Interviewer: The target is a CesT family type III secretion system chaperone from uncultured Shewanella sp.

Target sequence: MQEHFKSLIHFYFDNKNLTINNNIVTLAINDELEINIIYIEETFSIHISAYISTINDNERLSIYERLLIGNYLCSDSADGTLGICPDKKHIVYSYKINASINDFEFKDCINSVIEKSLKFKNSFSISH

Starting minibinder sequence: SKEKEEIEKLIKELKDLINQIDEIKKKGKFSEEIENSLREIKEQAQISTLYLEYPNPPGMKEAAKYIIKKAKELLKIAKALQ

Computed backbone of the complex, before any changes:
């Protein structure tokens, strides 16, 4: 099953030389966004997470309300979840899938996470 | 460095907790709720370990400490129910 995960990653990256470090792959998008893709063999699941932005103390309550509303009926989060890192300083978008999906479905999922993460990043008006 | 030492300590603690979860699951039957919680916290500990080993994004030390705390609390509950 780890071979299936490697196959999905190689299909997405279209690159034979990609190295997977112990079931984790990090994808950097234009120096703006970092996506982490983690395979958990025991549950046959793929976890995708994106760091969206940092939280300033003077914006904290407003951001928490927006995150909570964004999860209401999956209105902004879709099949993923908006939340914060336990450090209380970072907004994170998380998405979990069953590793049994095919190559095209995997590619669509990763691209969707990237698109939504970039939209969220712009929406929260991070840094500057 | 001090930061590398802190990360290595957290990784060791997470791996120890994963082992403790495996051991307690061998020794007892639990309700479906507790079994699901043990599975979920183990998965979170595994993910935290991978993040700390590579790529260690911002806030992962605090995230790991949070997962460790949750795992310890769940293990106390599970032990009390045996």
């Amino acid at each position: 099953m780890q071979e299936h995960f490697k196959s999905l990653i190689h299909f997405y990256f279209d690159n034979k030389n990609l190295t997977i470090n112990n079931n984790i792959v990090t994808l950097a998008i234009n120096d703006e966004l970092e996506i982490n893709i983690i395979y958990i063999e025991e549950t046959f699941s793929i976890h995708i997470s994106a760091y969206i932005s940092t939280i300033n103390d003077n914006e904290r309550l407003s951001i928490y309300e927006r995150l909570l509303i964004g999860n209401y009926l999956c209105s902004d989060s879709a099949d993923g979840t908006l939340g914060i890192c336990p450090d209380k300083k970072h907004i994170v978008y998380s998405y979990k899938i069953n590793a049994s999906i095919n190559d095209f479905e995997f590619k669509d999922c990763i691209n969707s996470v990237i698109e939504k993460s970039l939209k969220f990043k712009n929406s929260f008006s991070i840094s500057h | 460095s001090k930061e590398k030492e802190e990360i290595e300590k957290l990784i060791k603690e997470l791996k120890d907790l994963i082992n403790q979860i495996d051991e307690i699951k061998k020794k007892g039957k639990f309700s479906e709720e507790i079994e699901n919680s043990l599975r979920e916290i183990k998965e979170q500990a595994q993910i935290s370990t991978l993040y700390l080993e590579y790529p260690n994004p911002p806030g992962m030390k605090e995230a790991a400490k949070y997962i460790i705390k949750k795992a310890k609390e769940l293990l106390k509950i599970a032990k009390a129910l045996q």

Designer: Every structure and binding verdict here is predicted from a modeled interface, not measured.

Interviewer: Will the target be bound less tightly after the binder mutations p.Ile34Val, p.Tyr51Leu and p.Met60Gln?

Designer: No, more tightly by prediction, so this becomes the parent, the design that later steps build on. In helix 2, Leu51 gives up tyrosine's hydrogen bond to target Ser49 but still meets target Ile24, Asn36 and Ile38. Binder Pro55 now reaches target Thr26 and Asn36, perhaps because leucine leaves more room. Position 34 has no lasting contact and position 60, in helix 3, still only grazes target Tyr51, but no mutation can be credited separately.

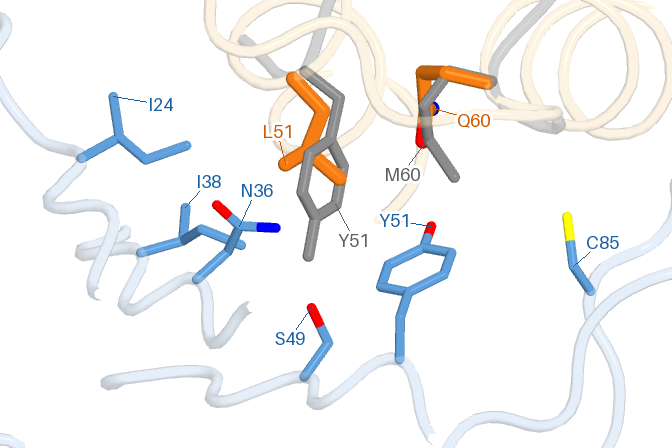
Binder p.Tyr51Leu and p.Met60Gln near target Ile24, Asn36, Ile38, Ser49 and Tyr51, with old side chains gray, new ones orange and target residues blue. Each close-up shows one of several predicted models, with close polar atoms joined by dashes; the description keeps to bonds found in a majority of the models.

Interviewer: Is a variant with p.Glu43Arg, p.Pro55Phe and p.Tyr66Glu worth synthesizing for tighter binding?

Designer: No, it is predicted to bind far worse, with no reliable placement. In the parent, helix 2's Glu43 hydrogen-bonds to target Thr43, Ser45 and His47 and forms a salt bridge with target Lys96, which arginine could repel. The contacts of Pro55, and of helix 3's Tyr66 with target Pro86, may suffer too.

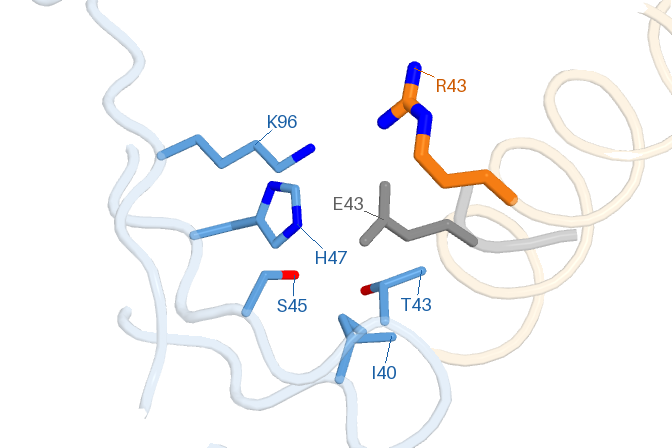
Binder p.Glu43Arg near target Thr43, Ser45, His47 and Lys96.

Interviewer: What is your estimate: does p.Gln46Leu strengthen, weaken or preserve binding?

Designer: Preserves it, by this estimate, so the parent stays. This helix 2 position keeps target Ile40 and adds target Glu42, while binder Leu50 gains target Ile24. However, binder Lys42 loses its salt bridge to target Glu42, and binder Arg39 leaves target Thr43. The changes seem to cancel.

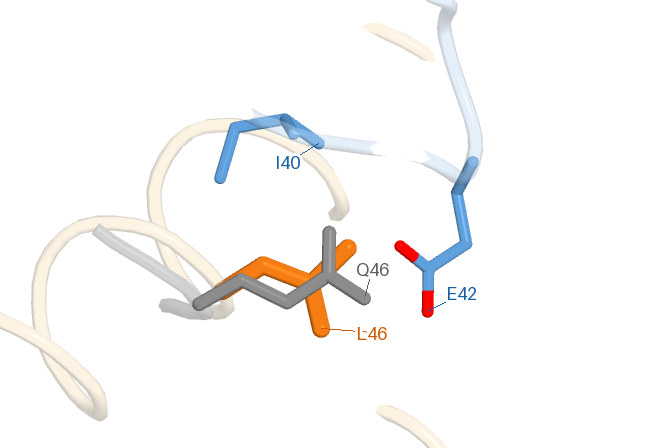
Binder p.Gln46Leu near target Ile40 and Glu42.

Interviewer: Is p.Lys42Asn with p.Glu62His predicted to improve on the parent?

Designer: No, they are roughly equal, and neither mutation is kept. Asn42 drops the salt bridge to target Glu42, suggesting that it is dispensable. In helix 3, His62 rests against target Asp87 as glutamate does.

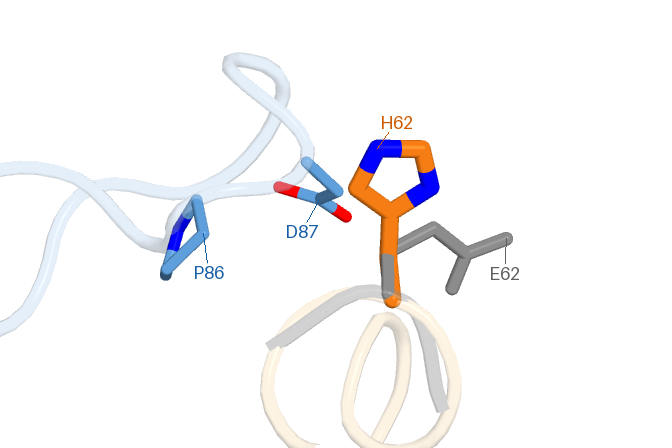
Binder p.Glu62His near target Pro86 and Asp87.

Interviewer: How should a variant with p.Arg39Tyr, p.Ile47Val and p.Pro58Ser rank against the parent?

Designer: Far below in predicted binding, with no trustworthy pose. The parent's Ile47, in helix 2, lies against target Ile38, Ile40 and His47, a largely hydrophobic patch that valine may underfill. But Arg39 touches target Thr43 and loop residue Pro58 touches target His90, so the cause is uncertain.

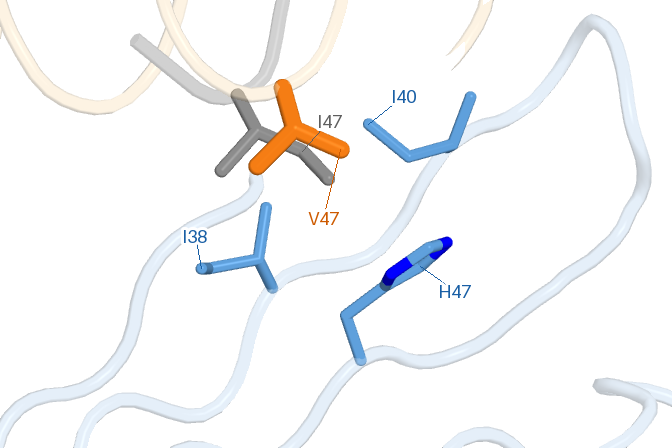
Binder p.Ile47Val near target Ile38, Ile40 and His47.

Interviewer: Do p.Lys25Leu, p.Glu43Asp and p.Glu62Leu hurt binding?

Designer: Yes, severely by prediction, and the binder's placement is unresolved. Aspartate keeps the charge but may be too short for Glu43's partners. The step also puts leucines near acids: position 25, in helix 1, by target Glu42, and position 62 by target Asp87.

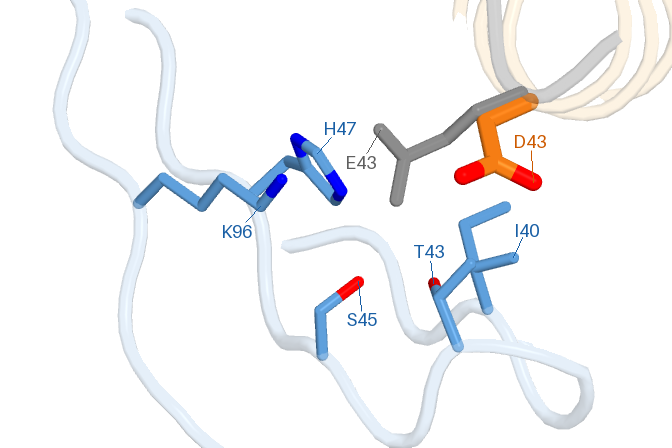
Binder p.Glu43Asp, overlaid on the parent's pose, near target Thr43, Ser45, His47 and Lys96.

Interviewer: Will the target be bound less tightly after p.Leu50Met and p.Leu51Lys?

Designer: No, about equally tightly in the model, so the parent stands. In helix 2, Met50 replaces glancing contacts with packing against target Asn23 and Ile38. Lys51 leaves target Ile24 but hydrogen-bonds to target Ser49 and Tyr51. Binder Tyr54 gains target Asn22 and Ile24 while Pro55 loses its contacts, apparently an even trade.

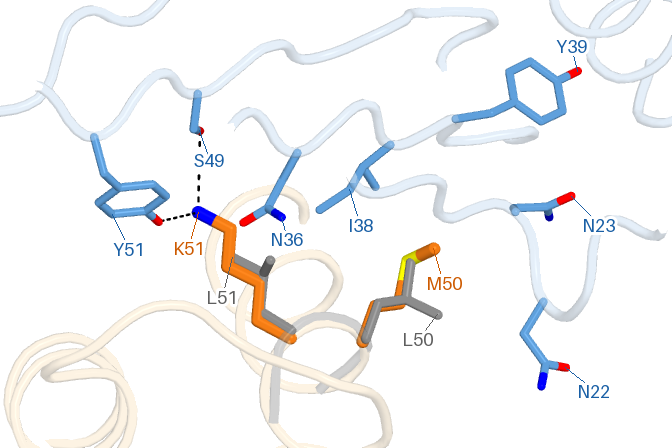
Binder p.Leu50Met and p.Leu51Lys near target Asn23, Asn36, Ile38, Ser49 and Tyr51.

Interviewer: Is the combination of p.Arg39Lys, p.Glu43Asp and p.Tyr54Ile worth making?

Designer: No, it is expected to bind worse. Asp43 loses glutamate's hydrogen bonds and salt bridge, a likely cause, and Lys39 only brushes target Thr43. Ile54, late in helix 2, settles against target Ile24 and binder Gln60 hydrogen-bonds to target Tyr51, but binder Leu51 and Pro55 lose packing.

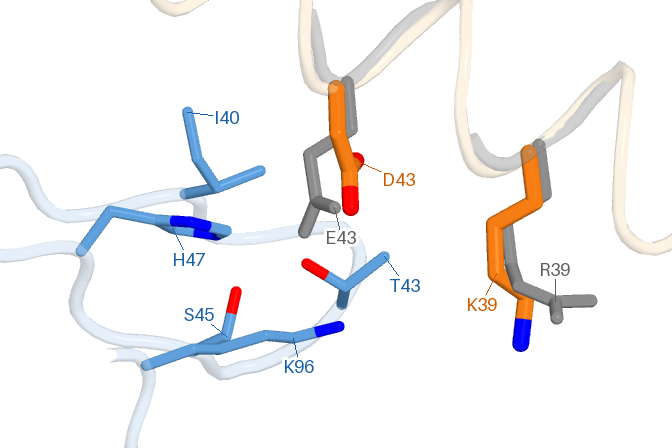
Binder p.Glu43Asp and p.Arg39Lys near target Ile40, Thr43, His47 and Lys96.

Interviewer: Would p.Glu43Asp, p.Leu50Gly and p.Tyr66Arg strengthen, weaken or preserve binding?

Designer: Weaken it greatly, by this estimate, leaving no dependable complex to inspect. Besides the shortened acid, glycine may destabilize helix 2, and arginine removes the aromatic ring that lies against target Pro86.

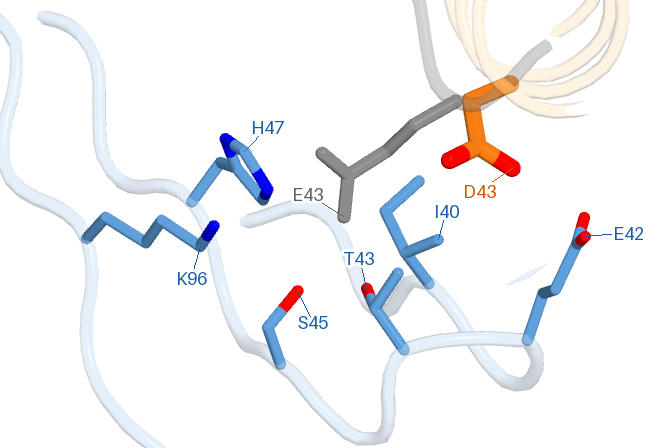
Binder p.Glu43Asp near target Thr43, Ser45, His47 and Lys96.

Interviewer: Is p.Glu43Arg with p.Leu51Ile a predicted improvement?

Designer: No, a large setback, without a convincing bound arrangement. I suspect the positive charge facing target Lys96, though the differently branched Ile51 might also fit poorly against target Ile24, Asn36 and Ile38.

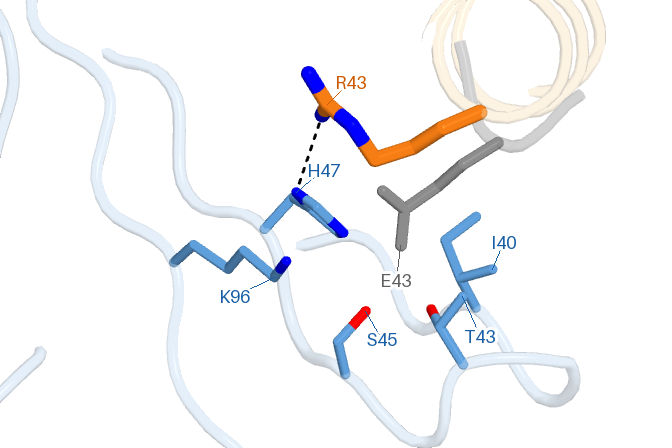
Binder p.Glu43Arg near target Ile40, Thr43, His47 and Lys96.

Interviewer: Where does p.Lys25Arg rank against the parent?

Designer: Above it in predicted binding, and it becomes the new parent. Lys25 hardly reaches target Glu42 from helix 1, whereas Arg25 forms a salt bridge with it, probably helped by its longer reach and broad charged tip. Binder Lys42 stops packing against that glutamate.

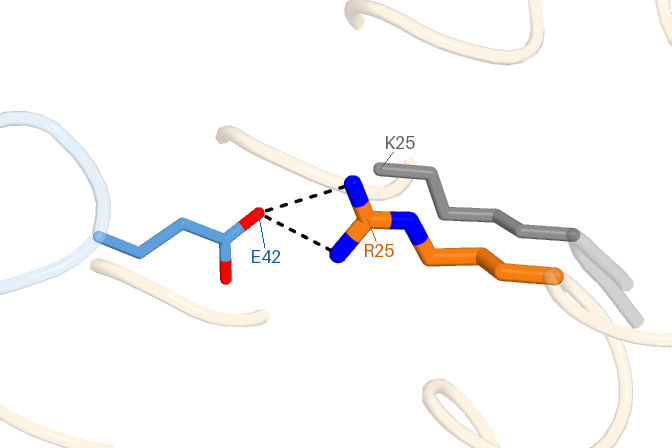
Binder p.Lys25Arg near target Glu42.

Interviewer: Does p.Glu43Asp alone hurt binding?

Designer: Yes, it hurts predicted binding. Asp43 keeps its contact and hydrogen bond with target Thr43 but loses target Ile40, Ser45, His47 and Lys96. Since the side chain is just one methylene shorter, this site appears to need reach as well as negative charge.

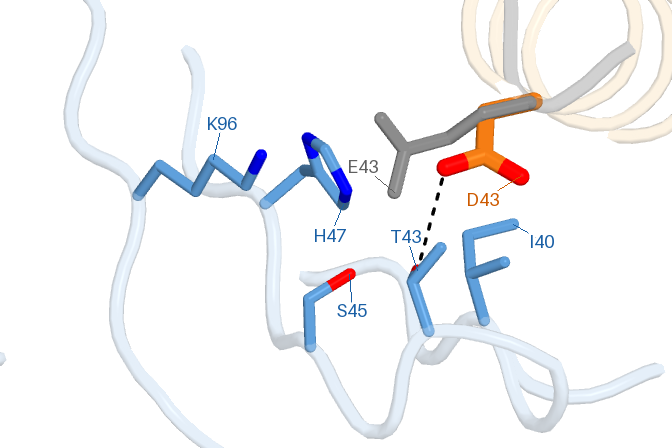
Binder p.Glu43Asp near target Ile40, Thr43, Ser45, His47 and Lys96.

Interviewer: Will binding be looser after p.Ile47Val, p.Pro57Leu and p.Gln60Glu?

Designer: Yes, much looser by prediction. Val47 keeps isoleucine's partners, so its contacts do not explain the drop. In the loop, Leu57 loses proline's packing against target Tyr51, and binder Leu51 and Pro55 lose contacts too, suggesting that this end shifts. New hydrogen bonds to target Tyr51, from Glu60 and the Pro58 backbone, apparently cannot compensate.

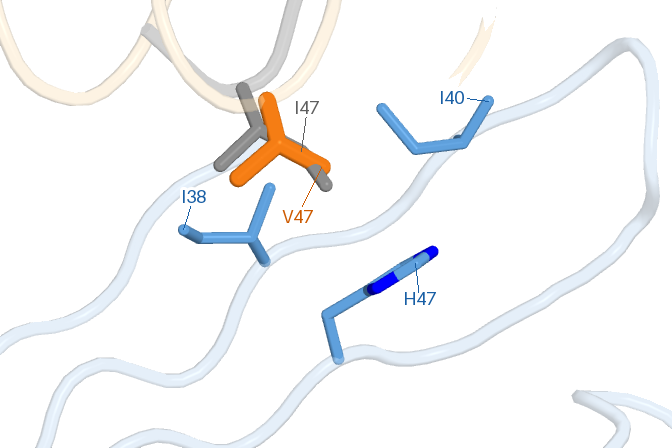
Binder p.Ile47Val near target Ile38, Ile40 and His47.

Interviewer: For tighter binding, should I synthesize a variant with p.Glu43Tyr, p.Ile47Met and p.Tyr66Ile?

Designer: No, its computed binding is far worse, and no clear pose emerges. The step replaces the acid facing target Lys96, the branched side chain on target Ile38 and Ile40, and the ring on target Pro86. Any of these could contribute.

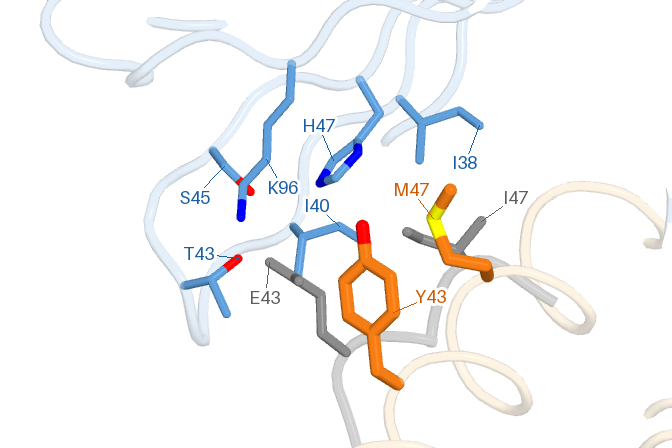
Binder p.Glu43Tyr and p.Ile47Met near target Ile38, Ile40, His47 and Lys96.

Interviewer: Do p.Glu40Asp and p.Pro55Ala strengthen, weaken or preserve binding?

Designer: Strengthen it greatly, by this estimate, and both enter the parent. Position 40, in helix 2, has no lasting target contact either way. Ala55 only skims target Thr26 and Asn36, where proline packs, and Leu51 leaves target Ile24. However, binder Tyr54 now lies against target Asn21 and Ile24 and hydrogen-bonds to target Asn22. Removing proline may relax the helix end and let tyrosine settle, though neither mutation is tested alone.

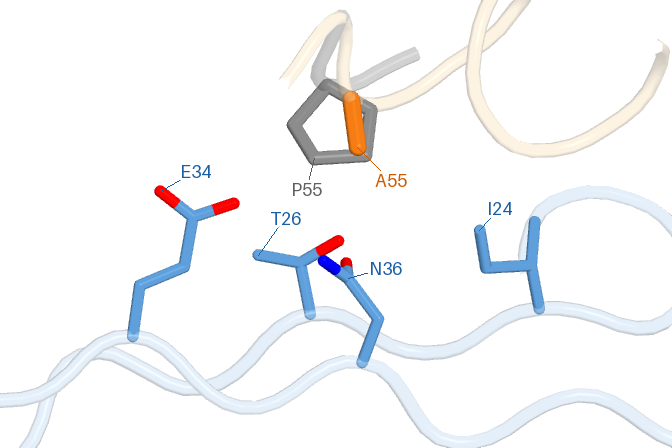
Binder p.Pro55Ala near target Ile24, Thr26, Glu34 and Asn36.

Interviewer: Is p.Glu43Tyr with p.Glu62Phe predicted to improve on that parent?

Designer: No, it is a setback. Tyr43 touches target Ile40 and Lys96 but lacks glutamate's hydrogen bonds and salt bridge. Phe62 keeps target Asp87 and adds Pro86, while binder Pro58 replaces Pro57 against target Tyr51. Aromatic packing seems a poor substitute for the polar network.

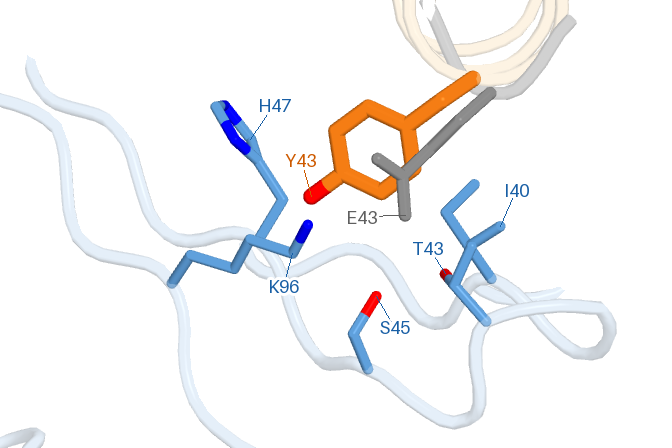
Binder p.Glu43Tyr near target Ile40, Ser45, His47 and Lys96.

Interviewer: How would you rank a variant with p.Arg39Glu, p.Ile47Phe and p.Ala55Met?

Designer: Far below the parent in predicted binding. Without a credible pose, I can only suggest that phenylalanine crowds target Ile38, Ile40 and His47, or that methionine crowds the helix end. The charge reversal beside target Thr43 may also matter.

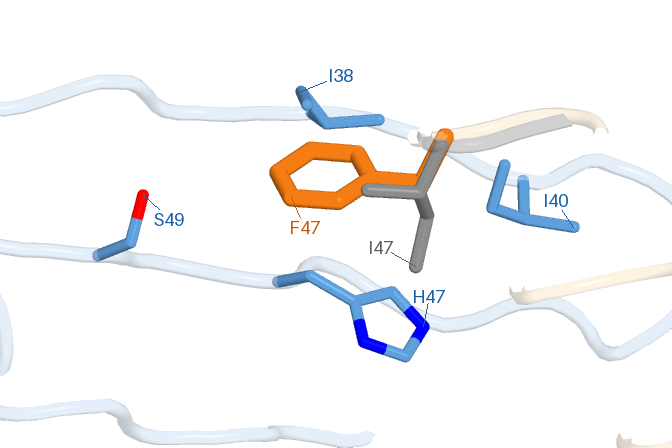
Binder p.Ile47Phe, overlaid on the parent's pose, near target Ile38, Ile40, His47 and Ser49.

Interviewer: Do p.Glu43Arg and p.Tyr54Asn hurt binding?

Designer: Yes, the predicted loss is large. Arg43 still lies against target Ile40, Thr43 and His47, but loses the hydrogen bonds and brings a like charge close to target Lys96. Asn54 keeps target Ile24 but gives up target Asn21 and Asn22. Both changes plausibly contribute.

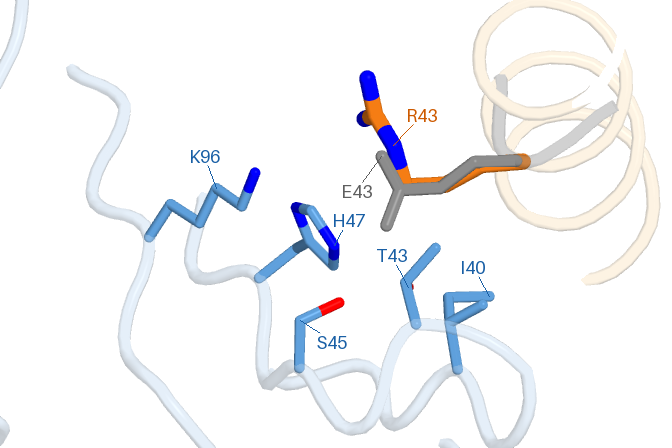
Binder p.Glu43Arg near target Ile40, Thr43, His47 and Lys96.

Interviewer: Will the target be bound less tightly after p.Ala55Leu and p.Glu62Phe?

Designer: Yes, far less tightly in the model. Leu55 presses against target Ile24, Thr26 and Asn36, which alanine only skims, and Phe62 retains target Asp87, so the contacts do not explain it. Crowding at 55 would fit the phenylalanine and methionine variants too, but remains an inference.

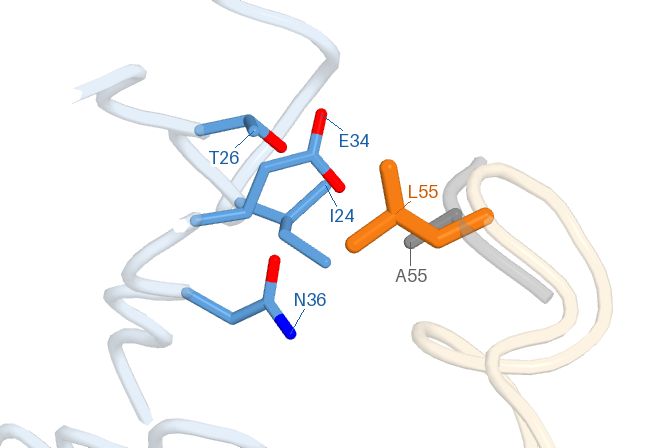
Binder p.Ala55Leu near target Ile24, Thr26, Glu34 and Asn36.

Interviewer: Which design comes out best overall?

Designer: The one carrying p.Lys25Arg, p.Ile34Val, p.Glu40Asp, p.Tyr51Leu, p.Pro55Ala and p.Met60Gln. It is predicted to bind far better than the start, with a confidently modeled interface.

Final sequence: SKEKEEIEKLIKELKDLINQIDEIRKKGKFSEEVENSLRDIKEQAQISTLLLEYANPPGQKEAAKYIIKKAKELLKIAKALQ

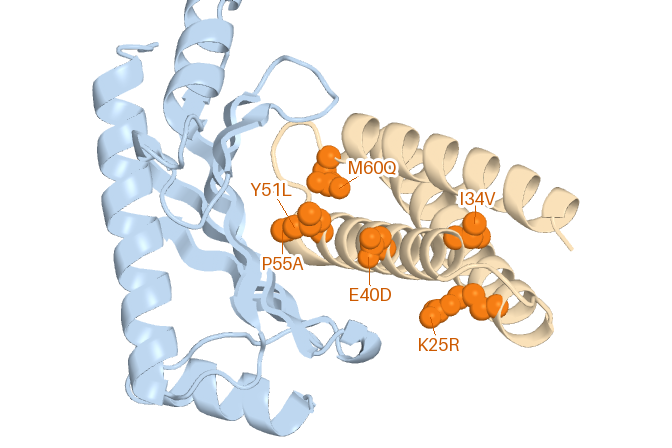
The final complex, with the target pale blue, the binder pale orange and side chains that differ from the start as orange spheres.

Interviewer: What does this target want from a binder?

Designer: The predictions favor an interface centered on helix 2. The clearest preference is glutamate at binder position 43, long enough to reach target Thr43, Ser45, His47 and Lys96. Beside it, they favor Ile47 against target Ile38, Ile40 and His47, although its replacements all come with other mutations. Further along, a small residue at 55 seems to suit Tyr54 as it meets target Asn21, Asn22 and Ile24. From helix 1, arginine at 25 adds a salt bridge to target Glu42.

The best design also keeps loop prolines 57 and 58 against target Tyr51 and His90, and Tyr66 against target Pro86, though their separate contributions are unknown. Binder positions 42, 46, 50, 51 and 62 tolerate some change.

The predictions argue against a shorter, aromatic or positive side chain at 43 and, less certainly, against reshaping 47 or adding bulk at 55. Extra contacts alone do not promise tighter predicted binding.